The target was the TATA-box-binding protein of a Thermoplasmatales archaeon, and the binder was a 112-residue nanobody. Residues are numbered sequentially along each chain, not by an antibody scheme.

Target sequence: MVDIELENVVVSAHLLEEVNLKEISQAIPDSKYDPDEFPGVSMLLDYPRVAVIILTSGKVVCTGAKSLEEAKDAIGILIKRLKEHGFKVNESPKINVQNVVASANLGKEIDFEKVKKNVGEKVEYIPEEFPGLIYKHPNTTVLLFKSGKIVCTGGISEKEVKESIEKVVMEIS

Starting design: EVQLVESGGGLVQAGGSLRLSCVASGILIMFHTMAWYRQPPGNERDWVATIIQRVTDYADSVKGRFTVSRDNAKNTLYLQMNSLEPEDTATYYCWDWDAKIWGQGTLVTVSS

Computed backbone of the complex, before any changes:
Amino acid sequence: MVDIELENVVVSAHLLEEVNLKEISQAIPDSKYDPDEFPGVSMLLDYPRVAVIILTSGKVVCTGAKSLEEAKDAIGILIKRLKEHGFKVNESPKINVQNVVASANLGKEIDFEKVKKNVGEKVEYIPEEFPGLIYKHPNTTVLLFKSGKIVCTGGISEKEVKESIEKVVMEIS
Amino acid sequence: EVQLVESGGGLVQAGGSLRLSCVASGILIMFHTMAWYRQPPGNERDWVATIIQRVTDYADSVKGRFTVSRDNAKNTLYLQMNSLEPEDTATYYCWDWDAKIWGQGTLVTVSS
Repeated sequence: MVDIELENVVVSAHLLEEVNLKEISQAIPDSKYDPDEFPGVSMLLDYPRVAVIILTSGKVVCTGAKSLEEAKDAIGILIKRLKEHGFKVNESPKINVQNVVASANLGKEIDFEKVKKNVGEKVEYIPEEFPGLIYKHPNTTVLLFKSGKIVCTGGISEKEVKESIEKVVMEIS
Repeated sequence: EVQLVESGGGLVQAGGSLRLSCVASGILIMFHTMAWYRQPPGNERDWVATIIQRVTDYADSVKGRFTVSRDNAKNTLYLQMNSLEPEDTATYYCWDWDAKIWGQGTLVTVSS
């Protein structure tokens, strides 16, 4: 049994109608808006510690949470802050999971040749592009590193990414 | 070496369509914040579209005509451009905000 850690849960929500990003950035202290670099208002929240991006469509993206619950808490804080500054906010948004990232460590090196023998067509290894093996799954991508580190990304639930890692660990042992 | 390479530009008549590709090498772009920009001849670079994870956002001038998407298995960002107008003539660049790199650009010319 490998220990699996959640690294990142990214969510989105449609909190506002079409917005003027300059107006948002002027109203909220510690936000950043440089449209030449990035056409969105960015800000950091501290508790939970996450980054938030507000887009012209009124959609927001929240990244850096360690769980879905943390991500939901952050959206709630953002709603309250936007209301306090006079913006009309959807107070009951649908929260969409955009990505879940988890990691594990086998505690031993991964033999890429043995893995290729065992799972063949399920892996790609192009070291000129990426130093790890890319293990193909239907809904997730699992990255294997020679150090024994494993990273799973692209999932939409904590269960899905944990199951993907567990399955890959069984298939490469 | 890390780089982004755009392709798919060319000459097209007004009302036509093109699909641009931006292929990354030396990095994985899956889930990076990425954008398309364009630079009309003799003008400054303008924002066209952004993708953050699976969330997209568009400049008013292209909304409803252009679609940004990403294929993580191919490590490629796309811009589908429909109902092209002469005003869409520009060099199109992909931008990876996380990696802080630009592609070399691909020229799109829309004729009357």

Every structure and outcome here was computed, and none was measured.

The starting nanobody lay across the target's strands and neighbouring loops. In CDR2, I52 packed against target F38, I53, L55 and V61, while Q53, R54 and V55 gathered around target Q98, and D57 hydrogen-bonded to target T56. In CDR1, L28, M30 and F31 met target F130, T141 and T153, respectively. Framework W47 rested on target P39, and in CDR3, W97 lay against target E37 and F38 while K100 formed a salt bridge with E37.

## Position 31, leucine

The first substitution was F to L at position 31 in CDR1, where phenylalanine had packed against target T153. The predicted verdict was neutral for binding, so the starting design remained the running best. Leucine only grazed T153, which suggested that the ring's packing had contributed little.

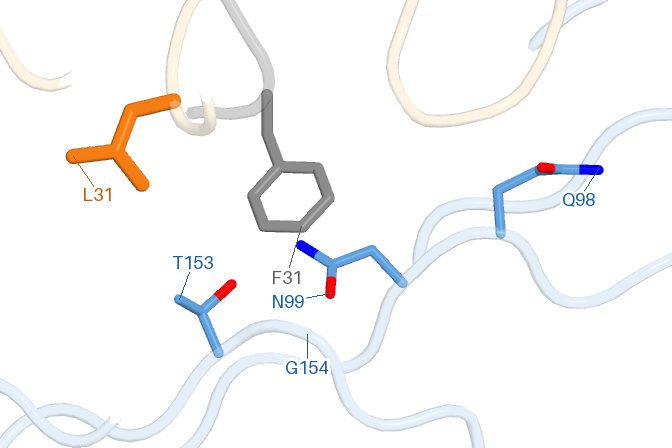
F to L at position 31 near target N99 and T153, with the old side chain gray, the new one orange and target residues blue. Throughout, dashed lines are the polar contacts of just the one model drawn; the text goes by what most predictions agree on, which may be fewer bonds.

## Position 52, tryptophan

I to W at position 52 replaced the CDR2 side chain nestled among target F38, I53, L55 and V61. For this variant, predicted affinity declined. No reliable pose emerged. The hydrophobic patch probably suited isoleucine's compact shape and had little room for a double ring.

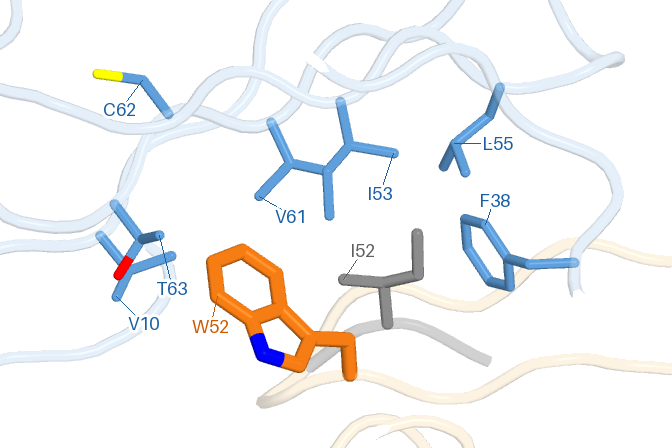
I to W at position 52, with target F38, I53, L55 and V61.

## Position 57, tyrosine

Binder D57 packed against target L55 and hydrogen-bonded to target T56, including its backbone. D to Y at position 57 drew a predicted call of worse. The variant could not be placed with confidence, but a long aromatic side chain would be unlikely to reproduce the short carboxylate's bonds to this loop.

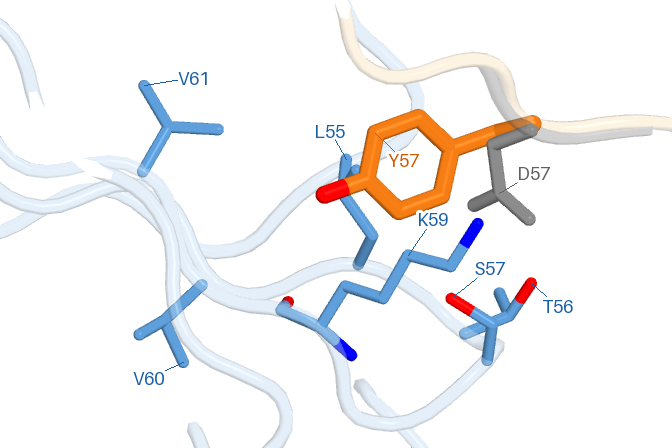
D to Y at position 57, laid onto the earlier design's pose, with target L55, T56 and S57.

## Position 54, phenylalanine

Next came R to F at position 54. The arginine had packed on target Q98, bonded to it through its own main chain, and reached the backbone of target Q98 and G154. The change was predicted to destabilize binding, and its pose was uncertain. Phenylalanine has no side-chain hydrogen-bond donors, a likely handicap beside exposed backbone.

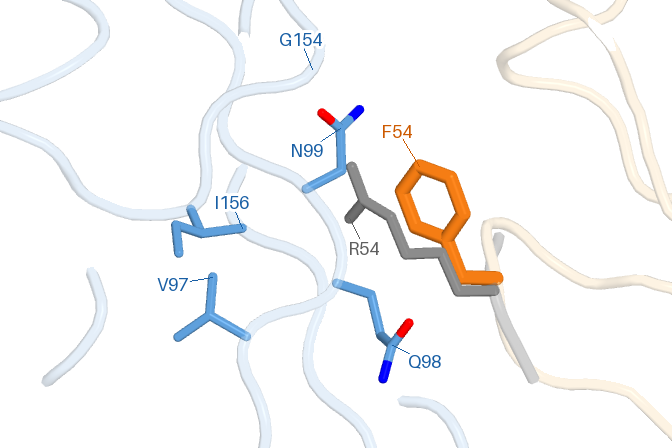
R to F at position 54, with target Q98, N99 and G154.

## Position 54, methionine

R to M at position 54 put a flexible, uncharged chain in place of the same arginine, the partner of target Q98 and G154. Predicted affinity fell, again without a dependable pose. Together, the two variants suggested that nonpolar bulk, rigid or flexible, could not replace arginine's hydrogen bonds.

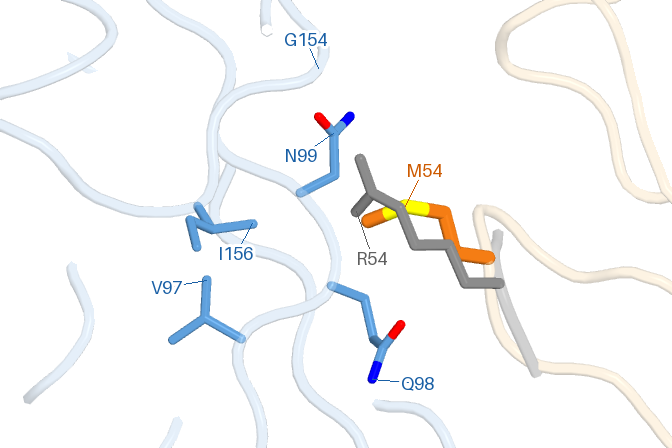
R to M at position 54, with target V97, Q98 and G154.

## Position 26, aspartate

Binder G26, in CDR1, only brushed target E128 and E129. For G to D at position 26, the predicted call was worse. With no trustworthy pose, the cause could only be inferred: the new negative charge may have been repelled by the two glutamates.

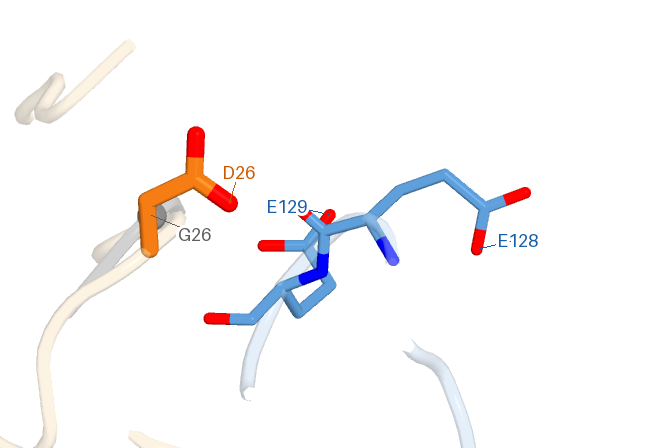
G to D at position 26, laid onto the earlier design's pose, with target E128 and E129.

## Position 97, tyrosine

W to Y at position 97 changed the CDR3 ring lying against target E37 and F38. The predicted verdict was stabilizing for binding, and the variant became the running best. Tyrosine kept the packing on F38 but lost that on E37. The smaller ring may have fitted more comfortably, though the contacts alone did not explain the gain.

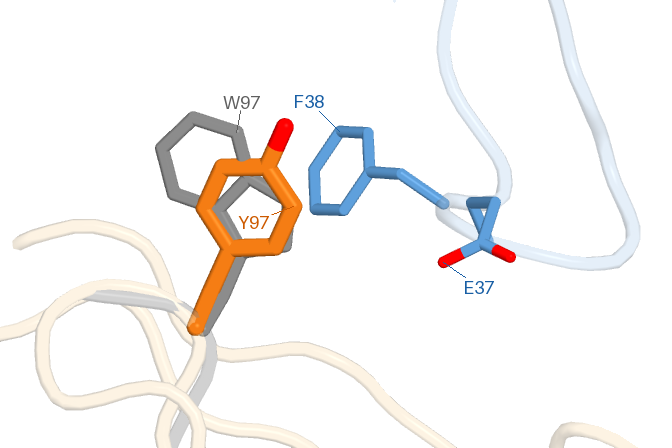
W to Y at position 97, with target E37 and F38.

## Position 57, tryptophan

On the new running best, D to W at position 57 removed the aspartate that packed on target L55 and bonded to target T56. Predicted affinity dropped sharply, and no convincing pose was found. As with tyrosine, the likely trouble was a bulky ring where the target loop favored a small hydrogen-bond acceptor.

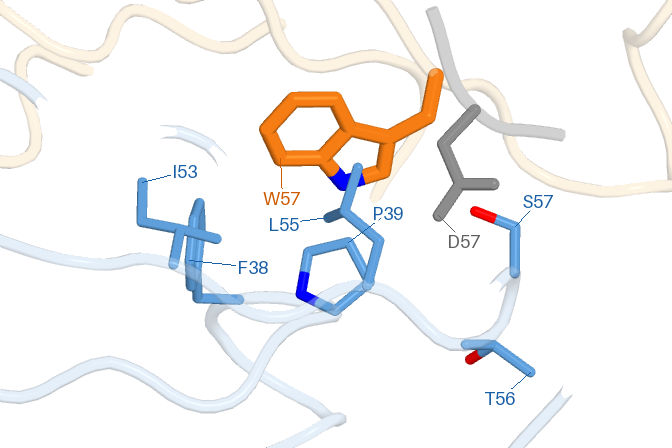
D to W at position 57, with target L55, T56 and S57.

## Position 56, aspartate

The binder's own T56, in CDR2, made only slight contact with target K59. T to D at position 56 earned a predicted call of far better and was carried forward alongside Y97. The aspartate formed a salt bridge with K59. Turning a marginal contact into a complementary charge pair probably accounted for the large gain.

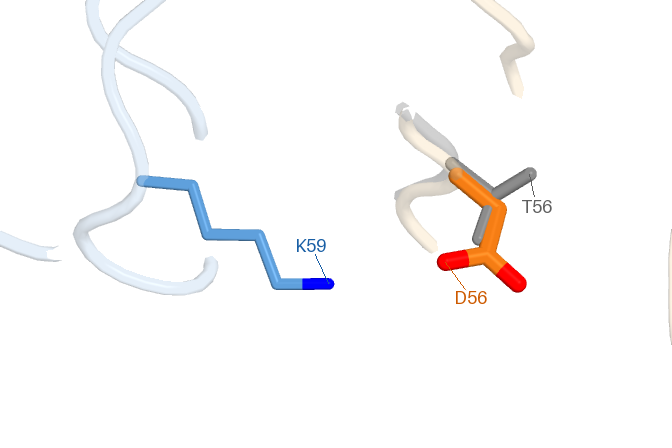
T to D at position 56, with target K59.

## Position 55, isoleucine

V to I at position 55 added one carbon to a CDR2 side chain packed against target K59, V61 and Q98. The substitution was predicted to be strongly destabilizing for binding, and the variant had no well-defined pose. Valine may already have filled the space, leaving no room for even a conservative enlargement.

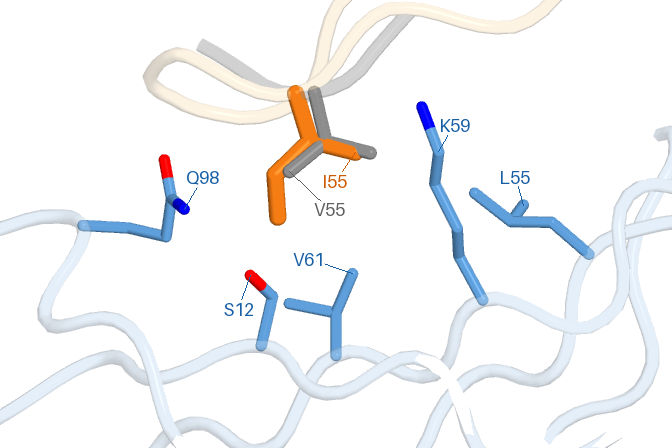
V to I at position 55, with target K59, V61 and Q98.

## Position 53, tyrosine

Q to Y at position 53 replaced a CDR2 glutamine that, in the running best, packed against target V10 and Q98. Predicted affinity improved, and the substitution was kept. Tyrosine held both contacts and also reached target N99, so its broad ring probably covered the strand surface more fully. Elsewhere, binder K63 came to rest against target E18, and binder R54 lost its bond to the backbone of target G154.

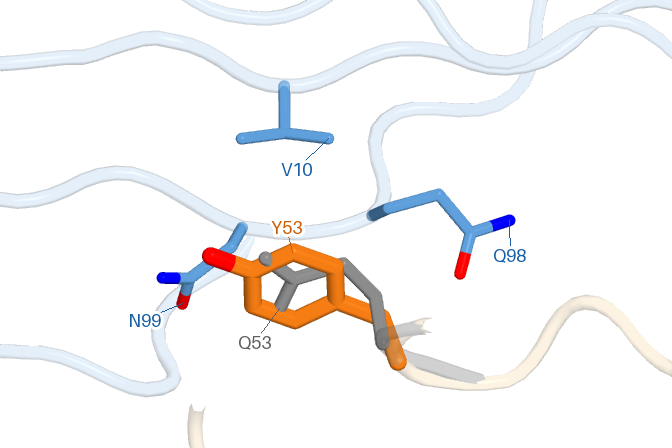
Q to Y at position 53, with target V10, Q98 and N99.

## Position 31, asparagine

Binder F31 still packed against target T153. For F to N at position 31, the predicted call was better, and N31 joined the running best. The asparagine hydrogen-bonded to T153. Since leucine had made no difference, the gain probably came from giving the threonine a polar partner rather than from simply shrinking the side chain.

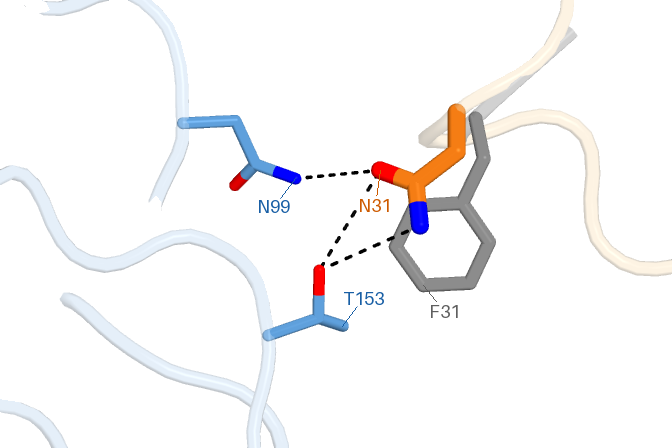
F to N at position 31, with target N99 and T153.

## Position 26, glutamine

G to Q at position 26 added a neutral side chain where glycine now just skimmed target E129. The predicted verdict was neutral for binding, and glycine stayed. Glutamine packed against E129, but this contact at the rim apparently added little.

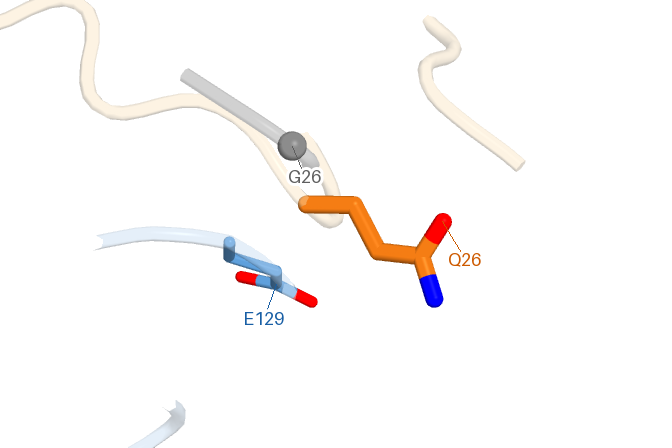
G to Q at position 26, with target E129.

## Position 26, asparagine

G to N at position 26 put a shorter amide in place of the same glycine beside target E129. Predicted affinity held steady, leaving the running best unchanged. Asparagine also packed against E129. Because it is about the size of aspartate, the earlier loss looked more like an effect of charge than of bulk, although the surrounding design had changed in between.

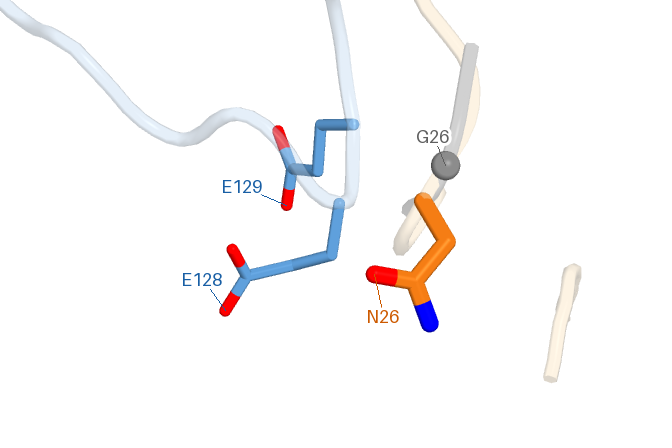
G to N at position 26, with target E128 and E129.

## Position 52, glutamine

In the running best, binder I52 packed against target I53, L55 and V61. I to Q at position 52 drew a predicted call of far worse. Glutamine retained only the V61 contact, and its amide was probably ill-suited to these nonpolar neighbours. Taken with the tryptophan variant, this pointed to a need for both moderate size and hydrophobicity.

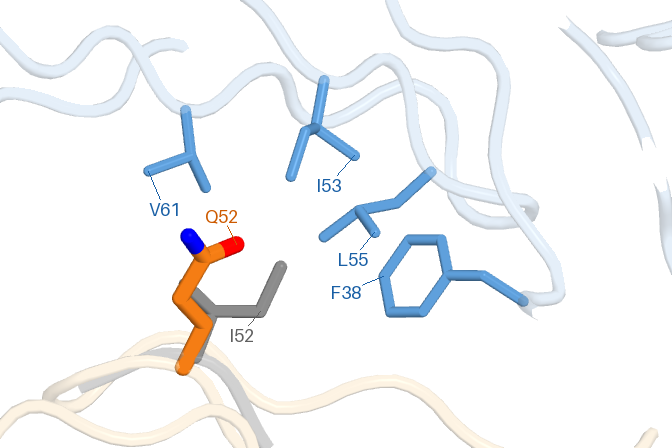
I to Q at position 52, with target I53, L55 and V61.

## Position 97, tryptophan

Y to W at position 97 restored the original residue where tyrosine now packed against target F38 and P39. The reversal was predicted to be strongly destabilizing for binding and was not kept. Tryptophan lay against E37 and F38, leaving P39. Binder K100 regained its salt bridge with target E37, binder W95 bonded to the E37 backbone, and binder R54 recovered its bond to the target G154 backbone. These added contacts left the loss unexplained, but tyrosine had now been favored in two backgrounds.

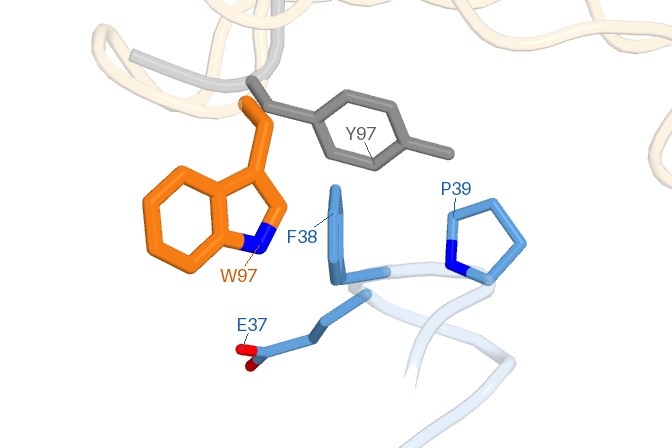
Y to W at position 97, with target E37, F38 and P39.

## The resulting design

The best design overall carried four substitutions: F to N at position 31, Q to Y at position 53, T to D at position 56 and W to Y at position 97. It was predicted to bind far better than the starting design, with a confidently modelled interface.

Final design: EVQLVESGGGLVQAGGSLRLSCVASGILIMNHTMAWYRQPPGNERDWVATIIYRVDDYADSVKGRFTVSRDNAKNTLYLQMNSLEPEDTATYYCWDYDAKIWGQGTLVTVSS

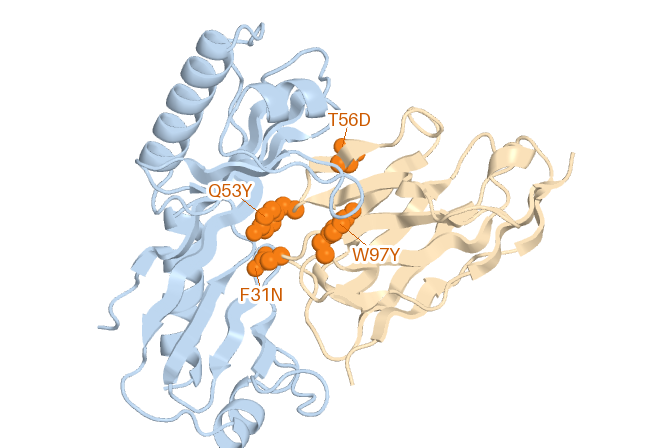
The whole final complex, with the target pale blue, the binder pale orange and the side chains that differ from the start as orange spheres.

## What the target wanted

The predictions favored an interface centred on CDR2. Binder position 52 needed a compact hydrophobic side chain, isoleucine, against target I53, L55 and V61, and position 55 preferred valine beside it. Tyrosine at 53 covered target V10, Q98 and N99. Polar residues flanked this core: arginine at 54 bonded to the backbone of target V97 and Q98, aspartate at 57 bonded to target T56 and S57, and aspartate at 56, the largest single gain, paired with target K59.

Outside CDR2, the predictions favored tyrosine at 97 against target F38 and P39, and a small hydrogen-bonding residue at 31 facing target T153. Binder L28, M30, T33, W47 and T50 supplied further packing but were never varied.

The predictions argued against extra bulk at 52 or 55, a polar amide at 52, nonpolar replacements at 54, aromatic rings at 57 and tryptophan at 97. Position 26 tolerated neutral amides, but a negative charge there, beside target E128 and E129, was best avoided.